The target is a phage tail assembly protein. The site is a largely helical surface, with hydrophobic patches bordered by acidic residues and a loop near the N-terminus.

Target sequence: MNPMQPDPAANDSQADASAAAAIAAPDHDDPATHTLDTPLVRGNQTITSITLRKPKSGELRGVSLSDLVSLDVVALSKVLPRISSPMLTEADVAAIDPADLVQLGGIFAGFLMPKAVKSRLASQTA

The starting binder, an antibody Fv: VH: EVQLVESGGGLVQPGGSLRLSCAASGFTFLIAPMSWVRQAPGKGPEWVANITFILGMKHYVDSVKGRFTISRDNAKNSLYLQMNSLRAEDTAVYYCARPQPFYKDLAYWGQGTLVTVSS VL: DIQMTQSPSSLSASVGDRVTVTCRASEFIDYRVNWYQQKPGKAPKVLIYAANNLQSGVPSRFSGSGSGTDFTLTISSLQPEDFATYYCQQDYDFPWTFGQGTKLEIK

This is the structural model for those sequences.
């Protein structure tokens, strides 16, 4: 059974452009915060933003690198909880609005890309 | 809308080379991995190669390893397949394809470009 | 390599019939199967992704089920435009592989 069903973004060119900009951000290794378009409610807490930090190599354990670099939803559900503040669960990641998940995926991708590659992307405006 | 347009197909003799290009446009998921898929006449599709945007990781079907090279130029939104040492069994329509966000299914396909390898 | 075996290879059915196509993987692939429709002269078009998710714009008469090694594509009420060849495909492990196809003919 596949647990997660973010709707594929079929003509969301603005979300792609925003994700590309997040990847190209100048503070490559610094934690980055995304303000959620759709706040995440859990218990008596409402999460309005999520900060991701650069993962340590051990925090990628148990998830295929091929899946991570493809931004596979199951792979993201396993890794984002390990690097997020506030700390997310796998269920929380599954509940994130797809447009917000694209932004978080872009931040994560930026942590994995070599500095030279990010610099070339930054010079390429969307 | 995402558009994928292949070019570079044609007739070539066995042992020859061709370079296929795929021009991508639309910003629906620029950071997605991309694939080449081929379909020989009267046969089903065969996945040939994949390259990720992140880290540029490459994978190939065994029958083309050492002969084909996938590459991408992210500044030009282009995908390439360099095909060397071509064989008759490489004759096919070649498609570039990419997934929808968060999944690996091939949701977007080009129109295809025909490669014919014959004497 | 993971082999994907479809059955039947071809079938004929009437408009309004319920049609099923099965796909078996040679090893465990969890839910990582996709179903494609291909009409002559056209590229394949995804119908179902990740075993049971309906692609946007695909009619609700199409559905997918299964996990592990056995998967099914169902068309609940066959329409004339459903004449095509159907392929399953796994994306669990490289090389990604397609089934040999099921040709559906409308009586």
């Amino acid at each position: 059974m596949n647990p997660m069903q973010p709707d594929p973004a079929a003509n969301d060119s603005q979300a792609d452009a925003s994700a590309a900009a997040a990847i190209a951000a100048p503070d490559h290794d610094d934690p980055a915060t995304h303000t959620l378009d759709t706040p995440l409610v859990r218990g008596n807490q409402t999460i309005t933003s999520i900060t991701l930090r650069k993962p340590k190599s051990g925090e990628l354990r148990g998830v295929s690198l091929s899946d991570l670099v493809s931004l596979d939803v199951v792979a993201l559900s396993k890794v984002l909880p390990r690097i997020s503040s506030p700390m997310l669960t796998e269920a929380d990641v599954a509940a994130i609005d797809p447009a917000d998940l694209v932004q978080l995926g872009g931040i994560f991708a930026g942590f994995l890309m070599p500095k030279a590659v990010k610099s070339r992307l930054a010079s390429q405006t969307a | 809308e995402v558009q994928l347009v292949e070019s570079g197909g044609g007739l070539v003799q066995p042992g020859g080379s061709l370079r296929l290009s795929c021009a991508a446009s639309g910003f629906t998921f620029l950071i997605a991995p991309m694939s080449w898929v081929r379909q020989a006449p009267g046969k089903g599709p065969e996945w040939v190669a994949n390259i990720t945007f992140i880290l540029g990781m490459k994978h190939y079907v065994d029958s083309v390893k050492g002969r084909f090279t996938i590459s991408r130029d992210n500044a030009k939104n282009s995908l390439y397949l360099q095909m060397n040492s071509l064989r008759a069994e490489d004759t096919a329509v070649y498609y570039c394809a990419r997934p929808q966000p968060f999944y690996k299914d091939l949701a977007y396909w080009g129109q295809g470009t025909l490669v014919t390898v014959s004497s | 390599d993971i082999q994907m075996t479809q059955s039947p290879s071809s079938l004929s059915a009437s408009v309004g019939d319920r049609v099923t196509v099965t796909c078996r993987a040679s090893e465990f692939i969890d839910y990582r199967v996709n179903w494609y429709q291909q009409k002559p002269g056209k590229a394949p078009k995804v119908l179902i992704y990740a075993a049971n998710n309906l692609q946007s714009g695909v009619p609700s008469r199409f559905s997918g089920s299964g996990s592990g090694t056995d998967f099914t594509l169902t068309i609940s009420s066959l329409q004339p435009e459903d004449f095509a060849t159907y392929y399953c495909q796994q994306d669990y492990d490289f090389p990604w592989t397609f089934g040999q196809g099921t040709k559906l003919e409308i009586k």

Binder residues carry the prefix H: (heavy chain) or L: (light chain), and target residues carry none. Numbering is sequential along each chain. Structures and outcomes alike are computed, not measured, so every change in binding is a model's prediction. Each variant is built on and compared with the reference, the best design so far.

## Variant 1

What does H:F27→T / H:I54→V / H:Y103→L / H:K104→N do? It brings a large predicted loss, and the starting design remains the reference.

In the reference, H:I54 in CDR-H2 nestles against V69, L71, A109 and L112. In CDR-H3, H:Y103 lies against P6 and V73, and H:K104 forms a salt bridge with D67. The variant cannot be placed reliably, but less hydrophobic bulk and a missing charge are plausible causes.

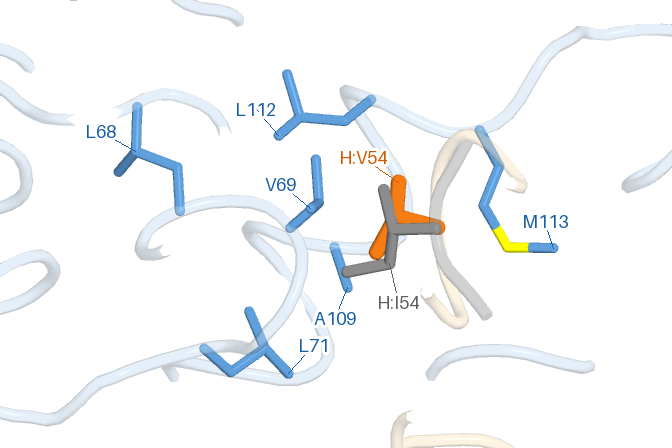
H:I54→V near V69, L71, A109 and L112, with the old side chain gray, the new one orange and target residues blue. These views use one predicted model apiece and draw its polar contacts as dashes; the text goes by what most predictions agree on, which may be fewer bonds.

## Variant 2

How does H:M57→H / H:H59→E / H:Y103→M / H:K104→Y fare? It ranks far worse, again without a dependable binding pose.

The swaps remove the methionine that covers L65 and V69 and put an acid near S66. Like variant 1, this one gives up both H:Y103 and H:K104. That suggests the pair matters, although the accompanying swaps could also be responsible.

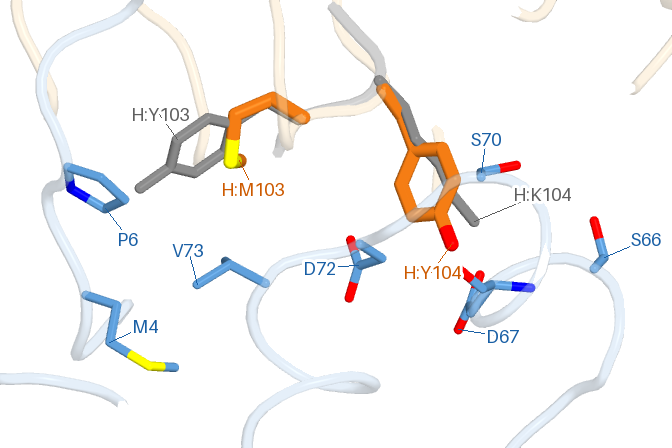
H:Y103→M / H:K104→Y near P6, D67 and V73, with the variant laid onto the earlier design's pose.

## Variant 3

What follows from H:P101→M / L:Y31→F? Predicted affinity rises sharply, and this variant becomes the reference.

The CDR-H3 proline only grazed P8, whereas the longer, flexible methionine reaches A15 and D16 on a target helix. In CDR-L1, phenylalanine keeps the tyrosine's packing on P3 and V74, though not N2. The added reach may explain the gain, but neither swap is tested alone.

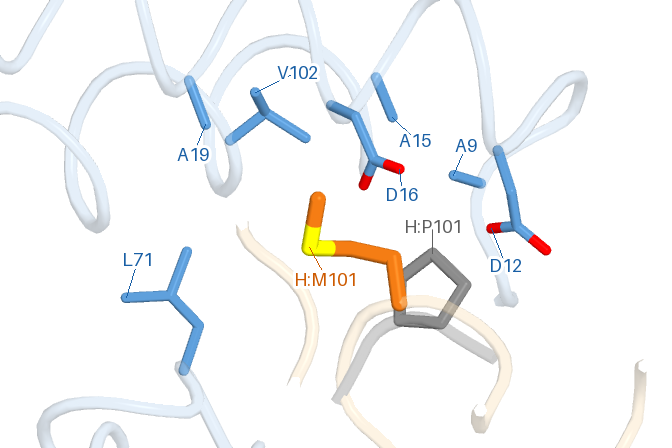
H:P101→M among target residues including A15, D16 and A19.

## Variant 4

What is the effect of H:P33→Q / H:R98→Y / L:N52→Y? It is predicted to be deleterious, so the reference stays.

H:Q33 hydrogen-bonds to S70, where proline packed, and L:Y52 finds a contact with N2. However, H:Y98 trades the arginine's salt bridge with D16 for a hydrogen bond to N11. The pose shifts, and H:L55 leaves L65. The new contacts apparently do not make up for those lost.

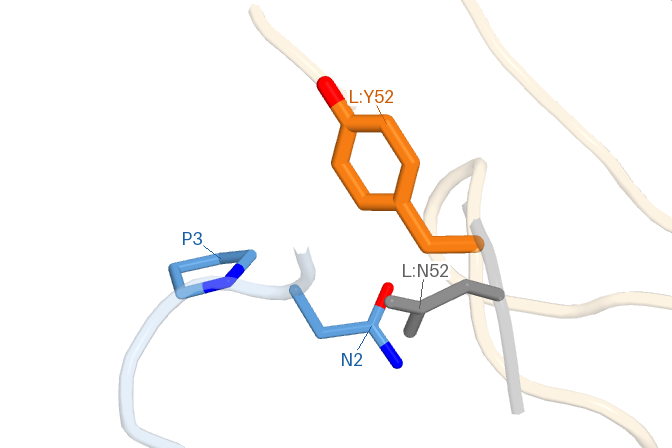
L:N52→Y beside N2 and P3.

## Variant 5

Where does H:T28→I / H:P33→N / H:Q100→K lead? To a predicted gain and a new reference.

In CDR-H1, H:N33 keeps the proline's packing on S70, and its amide adds a hydrogen bond to that residue's backbone. H:I28 brushes D16, A20 and L121, where threonine had no steady partner, while H:K100 only skims D12. Nearby, H:L30 and H:I31 settle onto L121. A better seated CDR-H1 is a reasonable explanation.

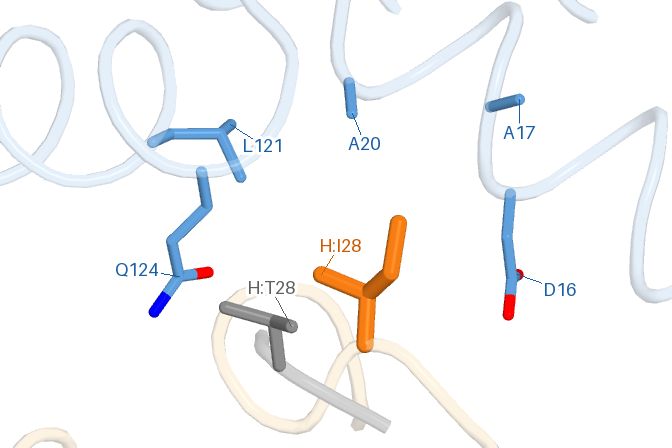
H:T28→I near D16, A17, A20, L121 and Q124, with the old binder laid onto the new pose.

## Variant 6

How does H:I31→V / H:N33→K / H:F53→L / L:F94→I compare? It is predicted to bind much more weakly and is set aside.

H:V31 keeps the isoleucine's partners, but H:K33 loses the hydrogen bond to S70. The H:F53 ring lay against L71, A109 and M113, while the smaller leucine rests on V69 and S70 instead. L:I94 gives up a faint touch on S66. The lost bond and the vacated hydrophobic patch are the likeliest costs.

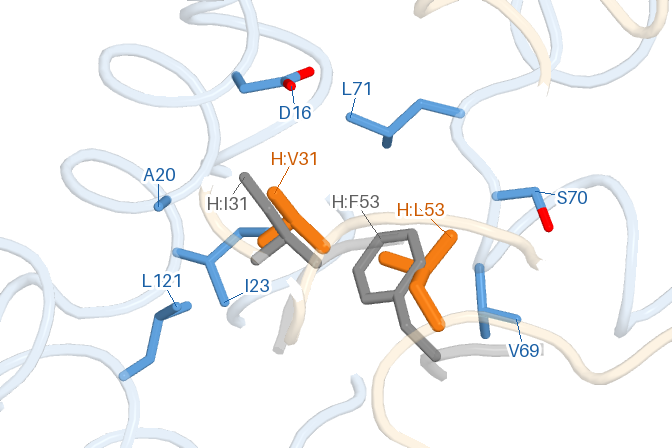
H:I31→V / H:F53→L with D16, A20, V69, S70, L71 and L121.

## Variant 7

What happens with H:L30→K / H:N33→L / H:F102→M / L:R32→Q? Predicted affinity falls steeply, leaving the reference unchanged.

The pose shifts, and H:K30 meets T125 instead of R120 and L121. H:L33 touches S70 but has no side-chain group for hydrogen bonding. H:M102 keeps the backbone bond with V73, yet loses the ring's packing on L71 and V73. Neutral L:Q32 hydrogen-bonds to D67 in place of a salt bridge with D72. Any of these could contribute.

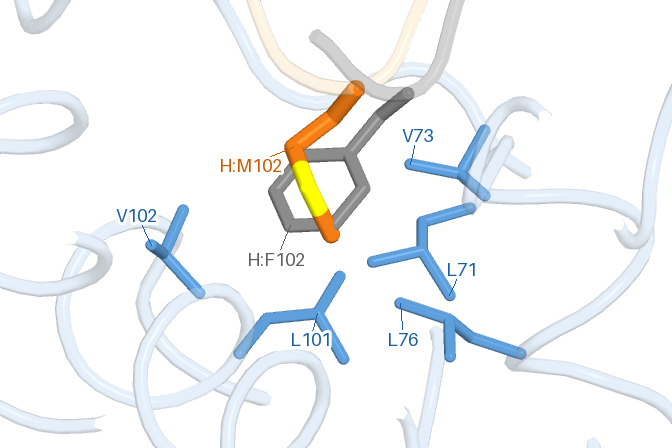
H:F102→M among L71, V73, L76, L101 and V102.

## Variant 8

What comes of H:F53→E / H:M57→I / L:S56→G? The variant ranks far worse, and its position on the target is uncertain.

L:S56 had no steady contact, so suspicion falls on CDR-H2. Glutamate would bring a charge to the nonpolar patch of L71, A109 and M113, where shedding water is costly. Branched isoleucine may also fit L65, S66 and V69 less well than methionine.

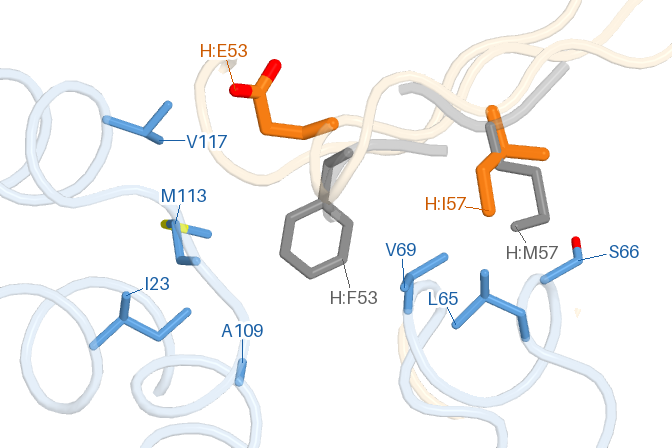
H:F53→E / H:M57→I near L65, S66, V69, A109 and M113.

## Variant 9

What does H:M57→Q / H:Y108→L change? It gives a predicted loss and is not kept.

Glutamine is about as long as methionine but polar, and it retains S66 and V69 while losing L65. In CDR-H3, H:Y108 packed against D12 and hydrogen-bonded to it, and leucine does neither. The two effects cannot be separated here.

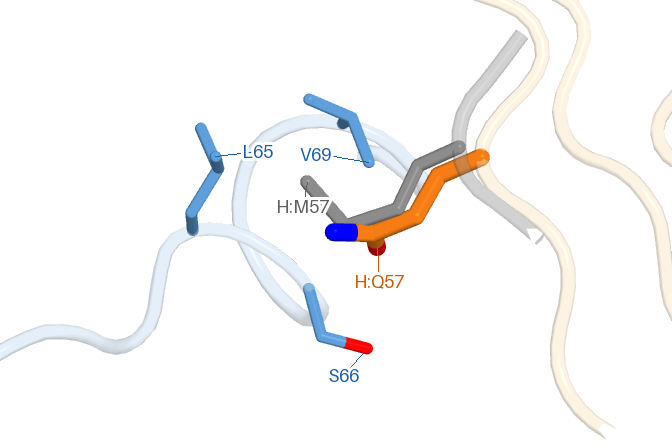
H:M57→Q beside L65, S66 and V69.

## Variant 10

How does H:I54→K / H:Y108→R rank? Far below the reference, with no trustworthy pose.

H:I54 sat among V69, A109 and L112, whose side chains offer nothing to balance a lysine's charge. Arginine could in principle pair with D12, the tyrosine's partner, but there is no reliable structure to show it. Disrupting the hydrophobic patch is a plausible cause, as in variant 1.

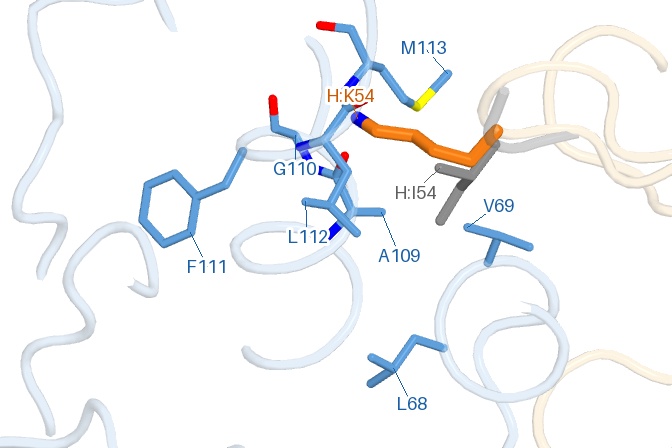
H:I54→K near V69, A109 and L112, with the variant laid onto the earlier design's pose.

## Variant 11

What results from H:N33→P / H:M57→E / H:M101→L / L:R32→K? The set is predicted to be strongly deleterious and is dropped.

L:K32 preserves the salt bridge with D72 and the packing on V74. The restored proline, however, no longer holds S70. H:E57 only grazes L65, S66 and V69, and H:L101 loosens the contact with A19. The loss probably comes from these slacker heavy-chain contacts.

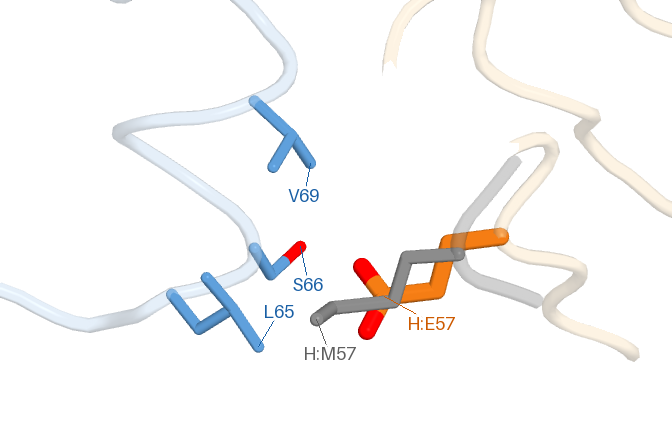
H:M57→E beside L65, S66 and V69.

## Variant 12

What does H:A32→S / L:V33→L / L:Y49→P / L:F94→K bring? It is predicted to bind more tightly and takes over as the reference.

In CDR-L3, L:K94 hydrogen-bonds to S66, which phenylalanine merely brushed, and H:H59 now bonds to S66 too. The other swapped positions, including framework L:P49, make no steady target contact before or after, so any effect is presumably indirect. Polar partners for S66 may help, and the gain comes despite H:Y108 losing its bond to D12.

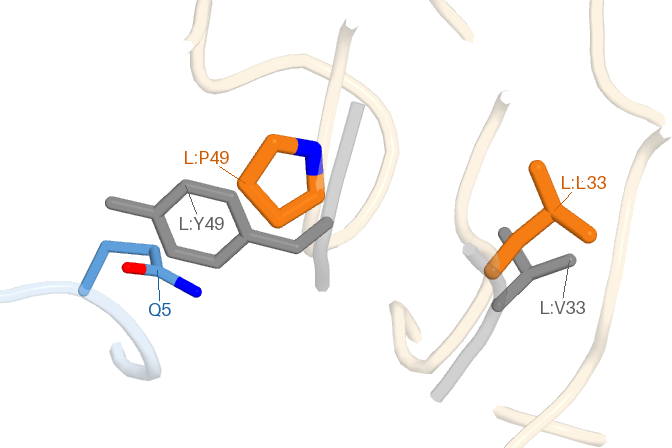
L:V33→L / L:Y49→P, shown with Q5.

## Variant 13

What about H:F27→S / H:F102→Y? The predicted loss is large, and the reference stands.

Position H:27 only skims D16 with either side chain. H:Y102 keeps the backbone bond with V73, reaches G105 and adds a hydrogen bond to the backbone of V102, but stops packing on V73 and L101. This hydrophobic pocket may accommodate a hydroxyl poorly, although losing H:F27 could also unsettle CDR-H1.

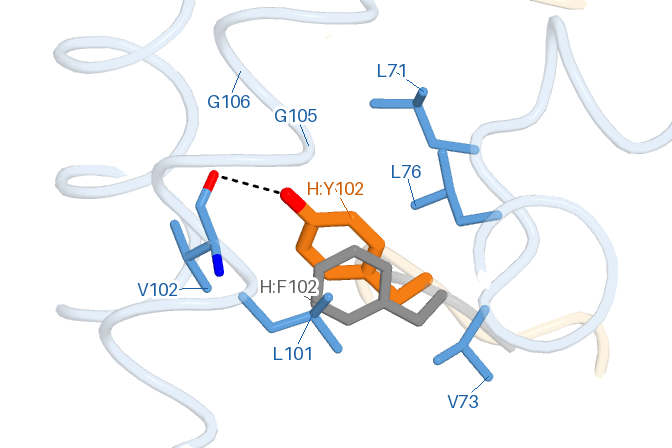
H:F102→Y among L71, V73, L76, L101, V102 and G105.

## Variant 14

How does H:F53→Y / H:Y103→N / H:Y108→F / L:N52→Y perform? Predicted affinity falls a long way.

H:Y53 keeps M113 but loses L71 and A109. H:N103 gives up the tyrosine's packing on M4 and V73 and its hydrogen bond to the M4 backbone. L:Y52 loses the bond to N2, and H:N33 lets go of S70. New packing between H:F108 and D12 seems too little to compensate.

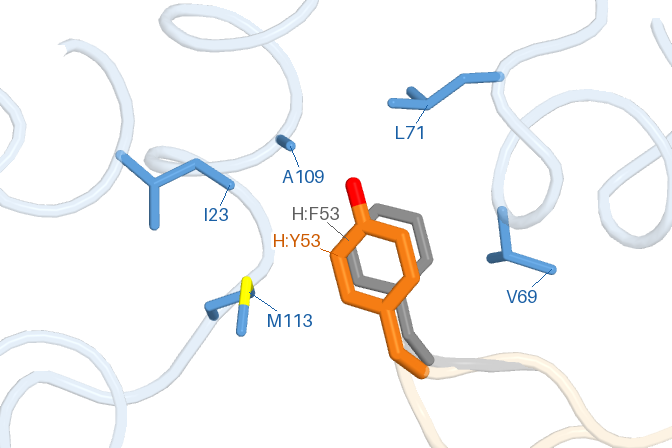
H:F53→Y near I23, V69, L71, A109 and M113.

## What this target wants

Variant 12 is the best overall, combining its own swaps with those of variants 3 and 5. It ranks far better than the start, with a confidently predicted interface.

Final design: VH: EVQLVESGGGLVQPGGSLRLSCAASGFIFLISNMSWVRQAPGKGPEWVANITFILGMKHYVDSVKGRFTISRDNAKNSLYLQMNSLRAEDTAVYYCARPKMFYKDLAYWGQGTLVTVSS VL: DIQMTQSPSSLSASVGDRVTVTCRASEFIDFRLNWYQQKPGKAPKVLIPAANNLQSGVPSRFSGSGSGTDFTLTISSLQPEDFATYYCQQDYDKPWTFGQGTKLEIK

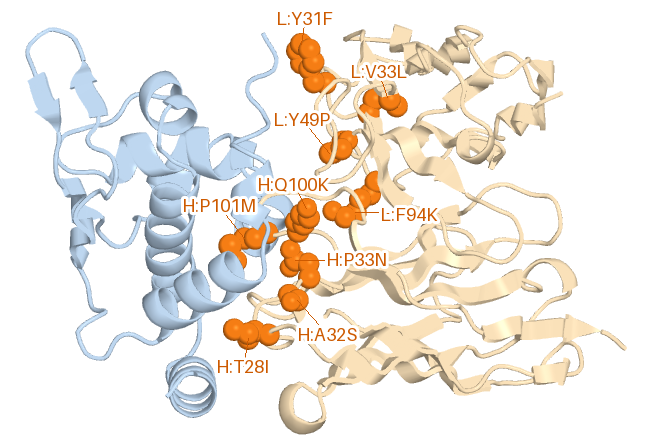
The whole final complex, with the target pale blue, the binder pale orange and side chains that differ from the start as orange spheres.

No swap is tested alone, so each preference is an inference. The predictions favor a hydrophobic center: H:F102 in the pocket of L71, V73, L76, L101 and V102, H:F53 and H:I54 against A109 and M113, and H:M57 over L65 and V69. H:L30 and H:I31 extend the packing to L121, and H:M101 reaches A19.

Around that center, they favor positive charges facing the target's acids, with H:R98 at D16, H:K104 at D67 and L:R32 at D72. They also favor hydrogen bonds from H:N33 to the S70 backbone, H:Y103 to the M4 backbone, and L:K94 and H:H59 to S66.

The swaps to avoid, by these predictions, are those that put charged or polar groups on the hydrophobic patches, shrink or hydroxylate the rings at H:53 and H:102, or remove the salt bridges.